Student: One leucine stands out at this site, near the start of a helix in a carrier domain-containing protein from Actinomyces. The target sequence is MLTSHKIENDVIAEINDMIGDDIDDISLTKETSLVSVGLNSLMLARLIVNLSEKFDYDPFNEGDYAIVDVHTVGNLVSAYSQNGREV

The starting minibinder is QKRKYYIARIPSKRKNLKRLILIAIELAFGVDDPEEVLKILEAIYIKSREVGEEEDDDGDTVTYEFIFSSNGSSDISDNVLDNFVKAFNAKPIQ

Backbone model:
Amino acid sequence: MLTSHKIENDVIAEINDMIGDDIDDISLTKETSLVSVGLNSLMLARLIVNLSEKFDYDPFNEGDYAIVDVHTVGNLVSAYSQNGREV
Amino acid sequence: QKRKYYIARIPSKRKNLKRLILIAIELAFGVDDPEEVLKILEAIYIKSREVGEEEDDDGDTVTYEFIFSSNGSSDISDNVLDNFVKAFNAKPIQ
Repeated sequence: MLTSHKIENDVIAEINDMIGDDIDDISLTKETSLVSVGLNSLMLARLIVNLSEKFDYDPFNEGDYAIVDVHTVGNLVSAYSQNGREV
Repeated sequence: QKRKYYIARIPSKRKNLKRLILIAIELAFGVDDPEEVLKILEAIYIKSREVGEEEDDDGDTVTYEFIFSSNGSSDISDNVLDNFVKAFNAKPIQ
């Protein structure tokens, strides 16, 4: 619970930092679609690169998660929550 | 008659550029296979160069300039070009 909630908060913070002030009033949840908040392909790619560096773990490079299946905030949280855990 | 060219400037650390570009293309085209990415790239003329470098605490951030255009081989090349323009937020060149 603590680790997953920390990862969730960090993912949301990175998204907010990337998209700026216009979204500050919007509550992001695990169900939030990444496209719906304005992330295009390059922005989402940057997000993934930034998160992988932040967590020192890249779940998409190891084949456990497919990038094409990333649609929501929750998809990112789930992918990065496996750091140091059994798949 | 006139070939359309587009330009994008992408800041990135040298170590991250390949991964960033690969992910961006995979997302834009809905593919998850590097060999499919290579086939997509065959439809586009792409030229890149470094146009700037900034030292910071984490290492050097390089600004890469990508110039790309349809290779003119088919109508499919124009669709691929349009997706690249959208994916990289590219701007037309006069």

Tutor: That is the target's L42, which meets the binder's L20, A24, A87 and F88. Every structure and outcome here is computed, with nothing measured.

Student: What does L27→V/F88→P do?

Tutor: Computed binding drops sharply, and no reliable complex emerges. The binder's L27 normally rests against the target's S41, L44, A45 and I67. Valine has less reach and proline may disrupt the third helix, so either could be responsible.

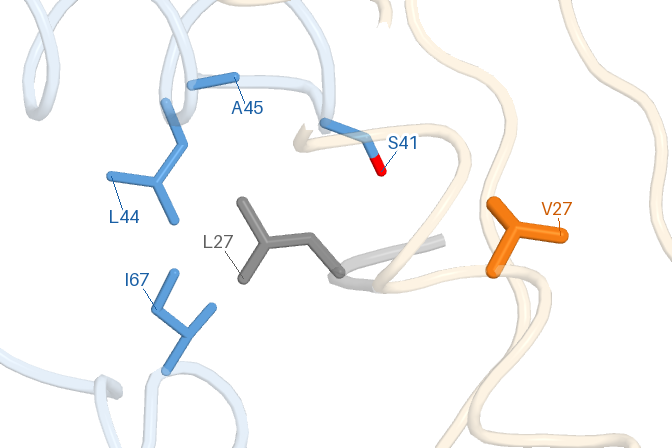
L27→V overlaid on the earlier pose near S41, L44, A45 and I67, with the old side chain gray, the new one orange and target residues blue. These views use one predicted model apiece and draw its polar contacts as dashes; a bond that most other predictions lack is treated as absent in the text.

Student: And I10→W/R19→M?

Tutor: It ranks far worse, with an uncertain pose. Methionine cannot keep R19's salt bridge to the target's D58, and tryptophan adds bulk where I10 only grazes the target's R46.

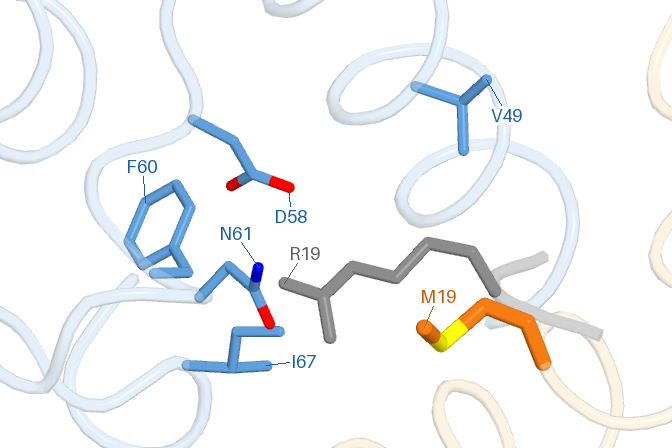
R19→M overlaid on the earlier pose near D58 and N61.

Student: What about A87→G?

Tutor: Computed binding goes up, making this the working design. Position 87 keeps its backbone hydrogen bond to the target's L42 and adds one to S41, which the binder's A28 backbone now also bonds. R19 leaves the target's N61. Glycine may let the backbones settle closer.

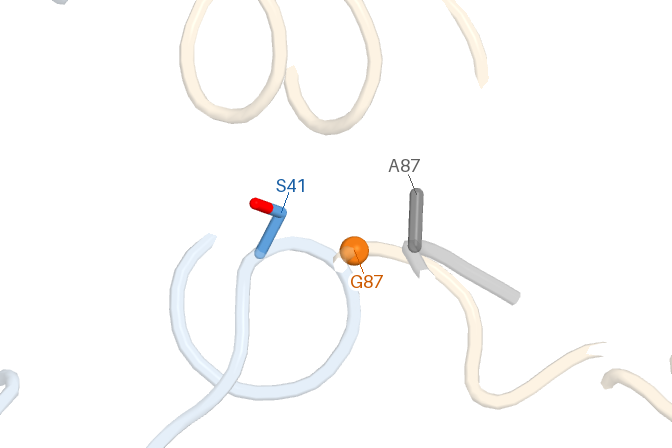
A87→G beside S41.

Student: Then K15→R/F88→M?

Tutor: That ranks worse. R15 forms a salt bridge with the target's E53 and M88 still touches L42, but the binder loses P11's backbone bond to R46 and A24's contact with L42.

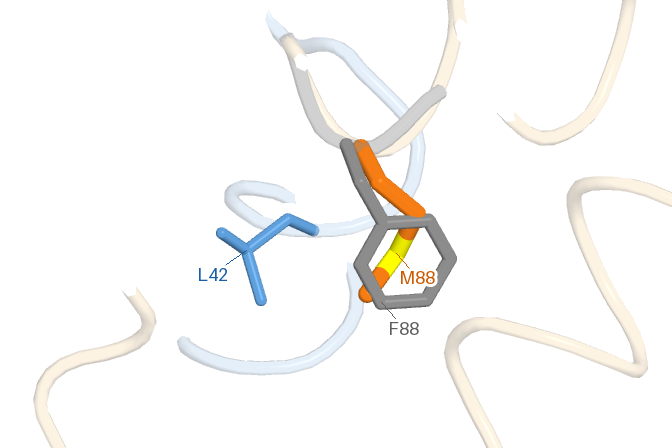
F88→M beside L42.

Student: How does V31→M/F88→W fare?

Tutor: Far worse in the ranking, with no dependable pose. Both side chains grow, one in a loop skimming the target's V68, the other against L42. Crowding is possible at either.

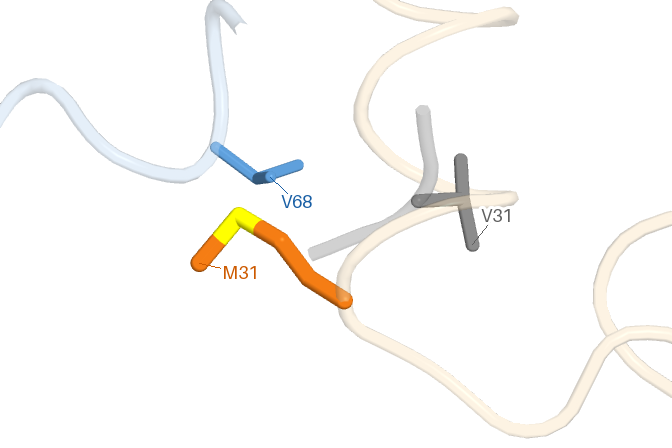
V31→M overlaid on the earlier pose near V68.

Student: And V31→L/G87→Q?

Tutor: Computed binding holds about level, so the working design stays. L31 still just brushes V68. Q87 keeps the backbone bond to L42 and hydrogen-bonds with the target's N40 and S41, suggesting that position 87 need not be tiny.

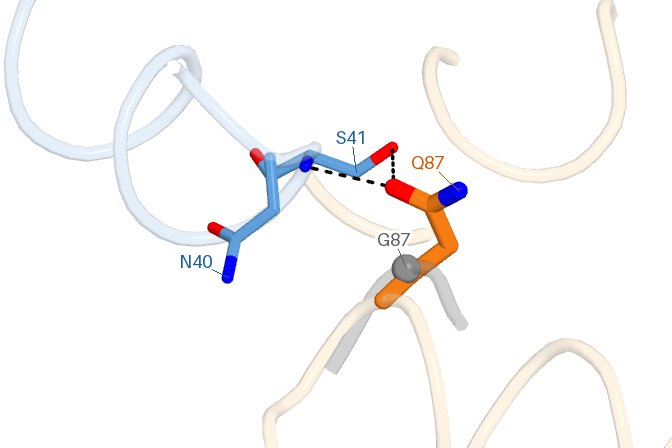
G87→Q beside N40 and S41.

Student: What comes of P11→E/D75→E?

Tutor: It ranks better and becomes the working design. The contacts don't show why: position 11, on the first strand, keeps its backbone bond to R46, and position 75 has no lasting contact with the target.

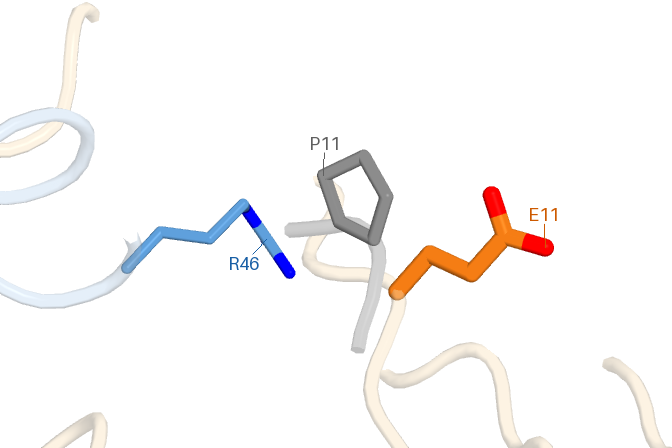
P11→E beside R46.

Student: What if E11→P follows, alone?

Tutor: Computed binding goes down, which isolates a benefit from E11. The backbone bond survives either way. Glutamate may suit the strand better, or complement R46's positive charge, though no salt bridge appears.

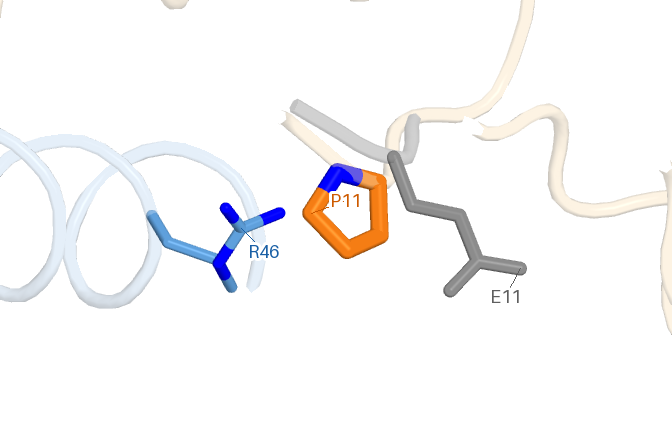
E11→P beside R46.

Student: How about K15→I/E26→K?

Tutor: This design ranks worse. I15 lies against the target's R46 and V49, and K26 bonds to its F60 backbone while still touching I67. The binder's R19 and D32 gain contacts too. However, E11 lets go of R46, and the binder's N16 leaves V49 and E53, losses that may outweigh the gains.

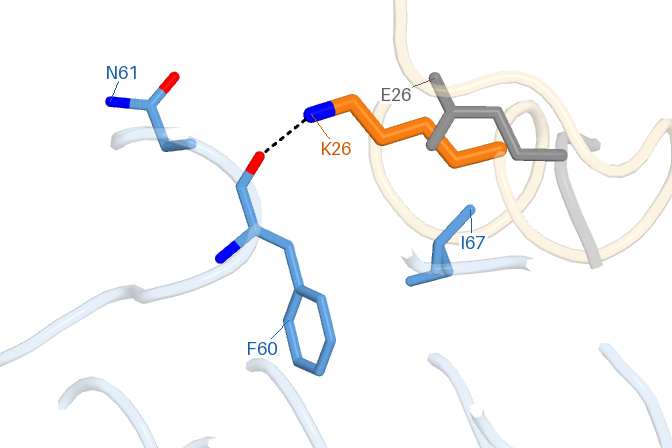
E26→K near F60, N61 and I67.

Student: And F88→Y?

Tutor: Computed binding falls steeply. Tyrosine still touches L42, so the contacts offer no explanation. Perhaps its hydroxyl is poorly accommodated in oily surroundings.

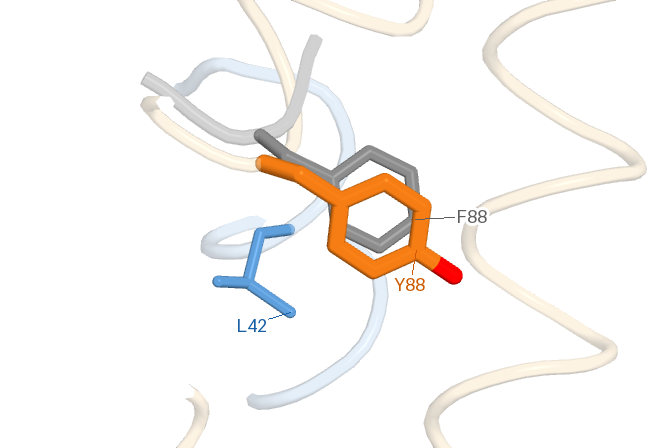
F88→Y beside L42.

Student: What does L20→F do?

Tutor: It ranks far worse. Leucine spans the target's L42, A45, R46 and V49, whereas phenylalanine misses V49, and a new salt bridge from the binder's K15 to E53 doesn't compensate. Shape seems to matter as well as hydrophobicity.

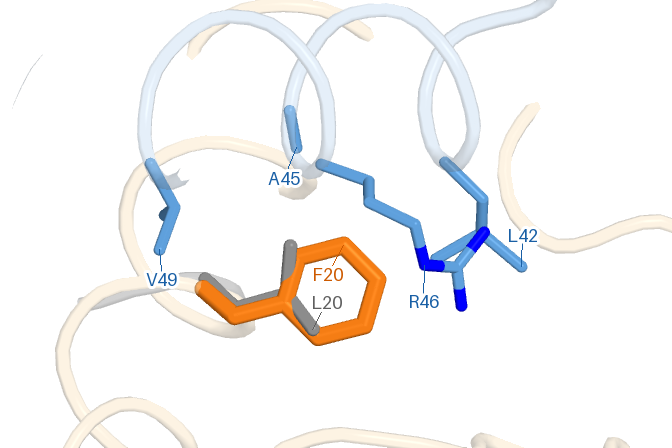
L20→F among L42, A45, R46 and V49.

Student: Then I23→L/G72→P?

Tutor: The ranking barely moves, and neither is kept. L23 holds the target's A45 and I48 but gives up I67, which the binder's D32 picks up. Position 72 is in a loop without steady target contact.

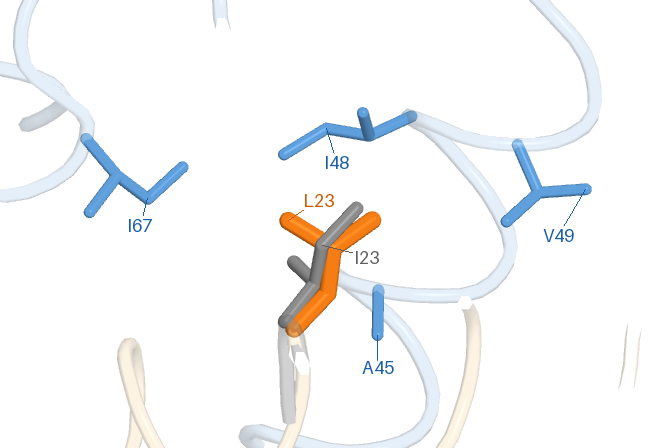
I23→L near A45, I48 and I67.

Student: What about E11→A/A28→S?

Tutor: Down goes computed binding. A11 keeps the backbone bond to R46, while S28 bonds to S41 in place of A28's backbone. Losing glutamate fits the earlier result, but serine could contribute.

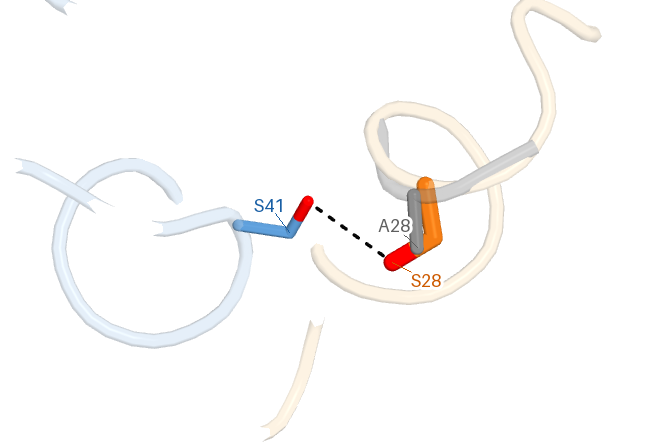
A28→S beside S41.

Student: And L20→Q/A24→F?

Tutor: That ranks far worse. Q20 brings a polar group to a largely oily patch and loses V49, while bulky F24 reaches S41 as well as L42. K15 pairs with E53, but E11 loses R46, N16 loses E53 and L27 loses S41, suggesting a displaced helix.

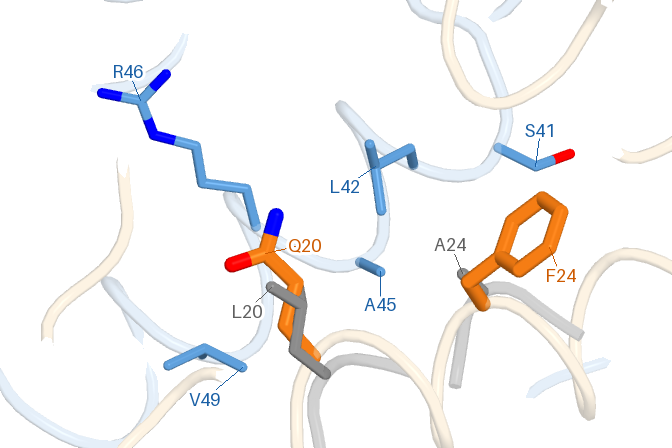
L20→Q/A24→F near S41, L42, A45, R46 and V49.

Student: How does I10→Y/I23→Q fare?

Tutor: Computed binding plunges, and the pose is unresolved. In the working design, I10 touches L42 and I23 nestles among A45, I48 and I67. Burying an amide there could be costly, as could tyrosine's bulk.

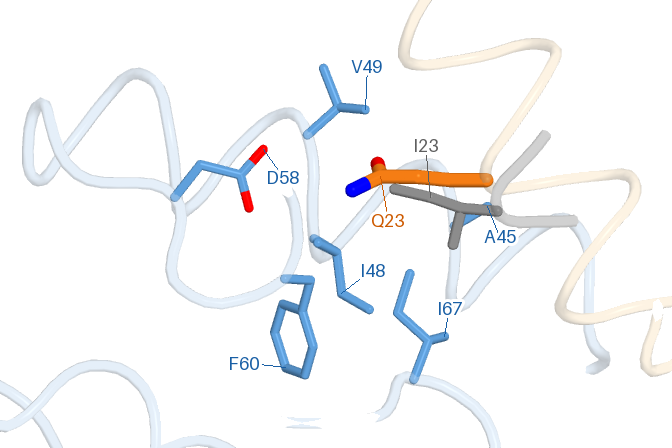
I23→Q near A45, I48 and I67.

Student: What of K15→E/L27→V?

Tutor: It ranks worse. E15 puts a negative charge near the target's E53, and the shorter V27 keeps S41 and L44 but misses A45 and I67. Both repulsion and thinner packing are plausible causes.

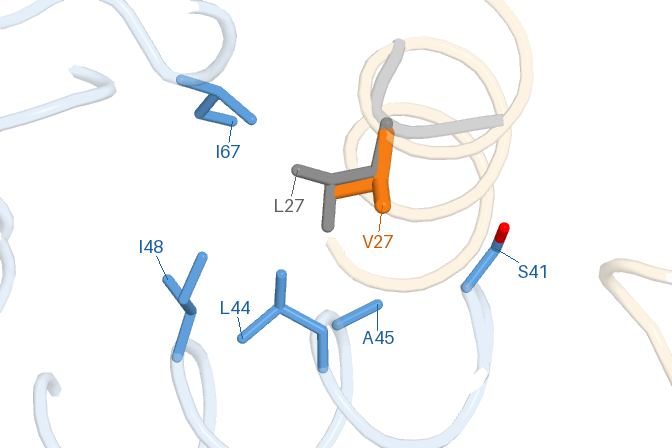
L27→V near S41, L44, A45 and I67.

Student: And I23→L/V80→I?

Tutor: Computed binding rises, and both substitutions enter the working design. L23 now retains A45, I48 and I67, although F88 comes off L42. I80 has no persistent target contact and might act through the binder's fold. Neither is tested alone, so the credit stays with the pair.

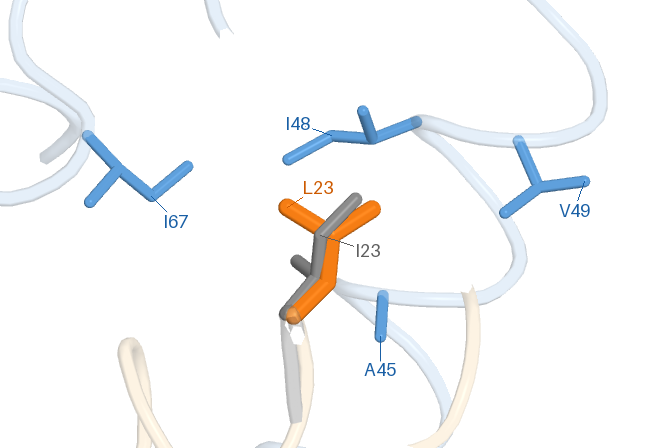
I23→L among A45, I48 and I67.

Student: What does E11→P/N16→F do?

Tutor: It ranks far worse, with no trustworthy pose. Proline is already disfavored at 11, and phenylalanine cannot reproduce N16's side-chain hydrogen bonding to E53, which may deepen the loss.

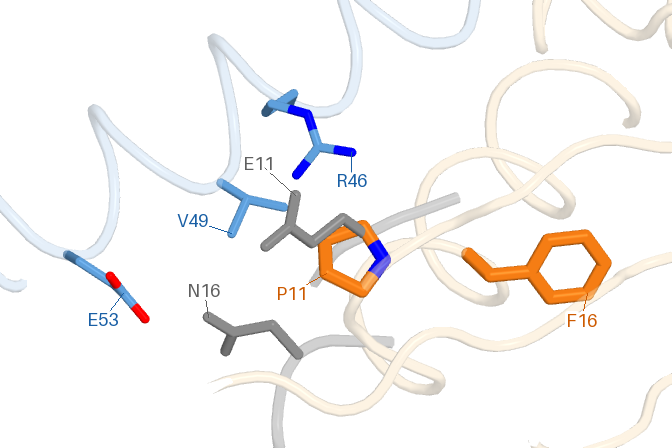
E11→P/N16→F overlaid on the earlier pose near R46, V49 and E53.

Student: Which design is best overall?

Tutor: The one carrying P11→E/I23→L/D75→E/V80→I/A87→G. It ranks far better than the start, with a confidently predicted interface: QKRKYYIARIESKRKNLKRLILLAIELAFGVDDPEEVLKILEAIYIKSREVGEEEDDDGDTVTYEFIFSSNGSSEISDNILDNFVKGFNAKPIQ

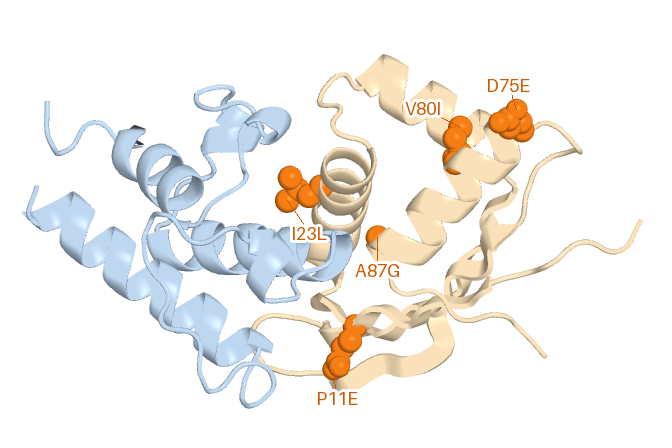
The final complex, target pale blue and binder pale orange, with side chains that differ from the start as orange spheres.

Student: So what does this target want?

Tutor: The predictions favor a binder helix with aliphatic side chains at 20, 23 and 27, covering the target's L42, L44, A45, I48, V49 and I67, with small A24 and the strand's I10 beside L42. Around that core, the best design places N16 against E53, R19 against D58 and D32 against V68, and its backbone bonds to R46 through E11, to S41 through A28, and to S41 and L42 through G87.

Glutamate beats proline at 11, and glycine beats alanine at 87. Phenylalanine remains the choice at 88, even without its L42 contact. The predictions argue against phenylalanine at 20 and tyrosine at 88 and, less certainly because those substitutions come in pairs, against polar residues in the core, a shorter side chain at 27 and negative charge beside E53. Extra contacts alone do not ensure better computed binding.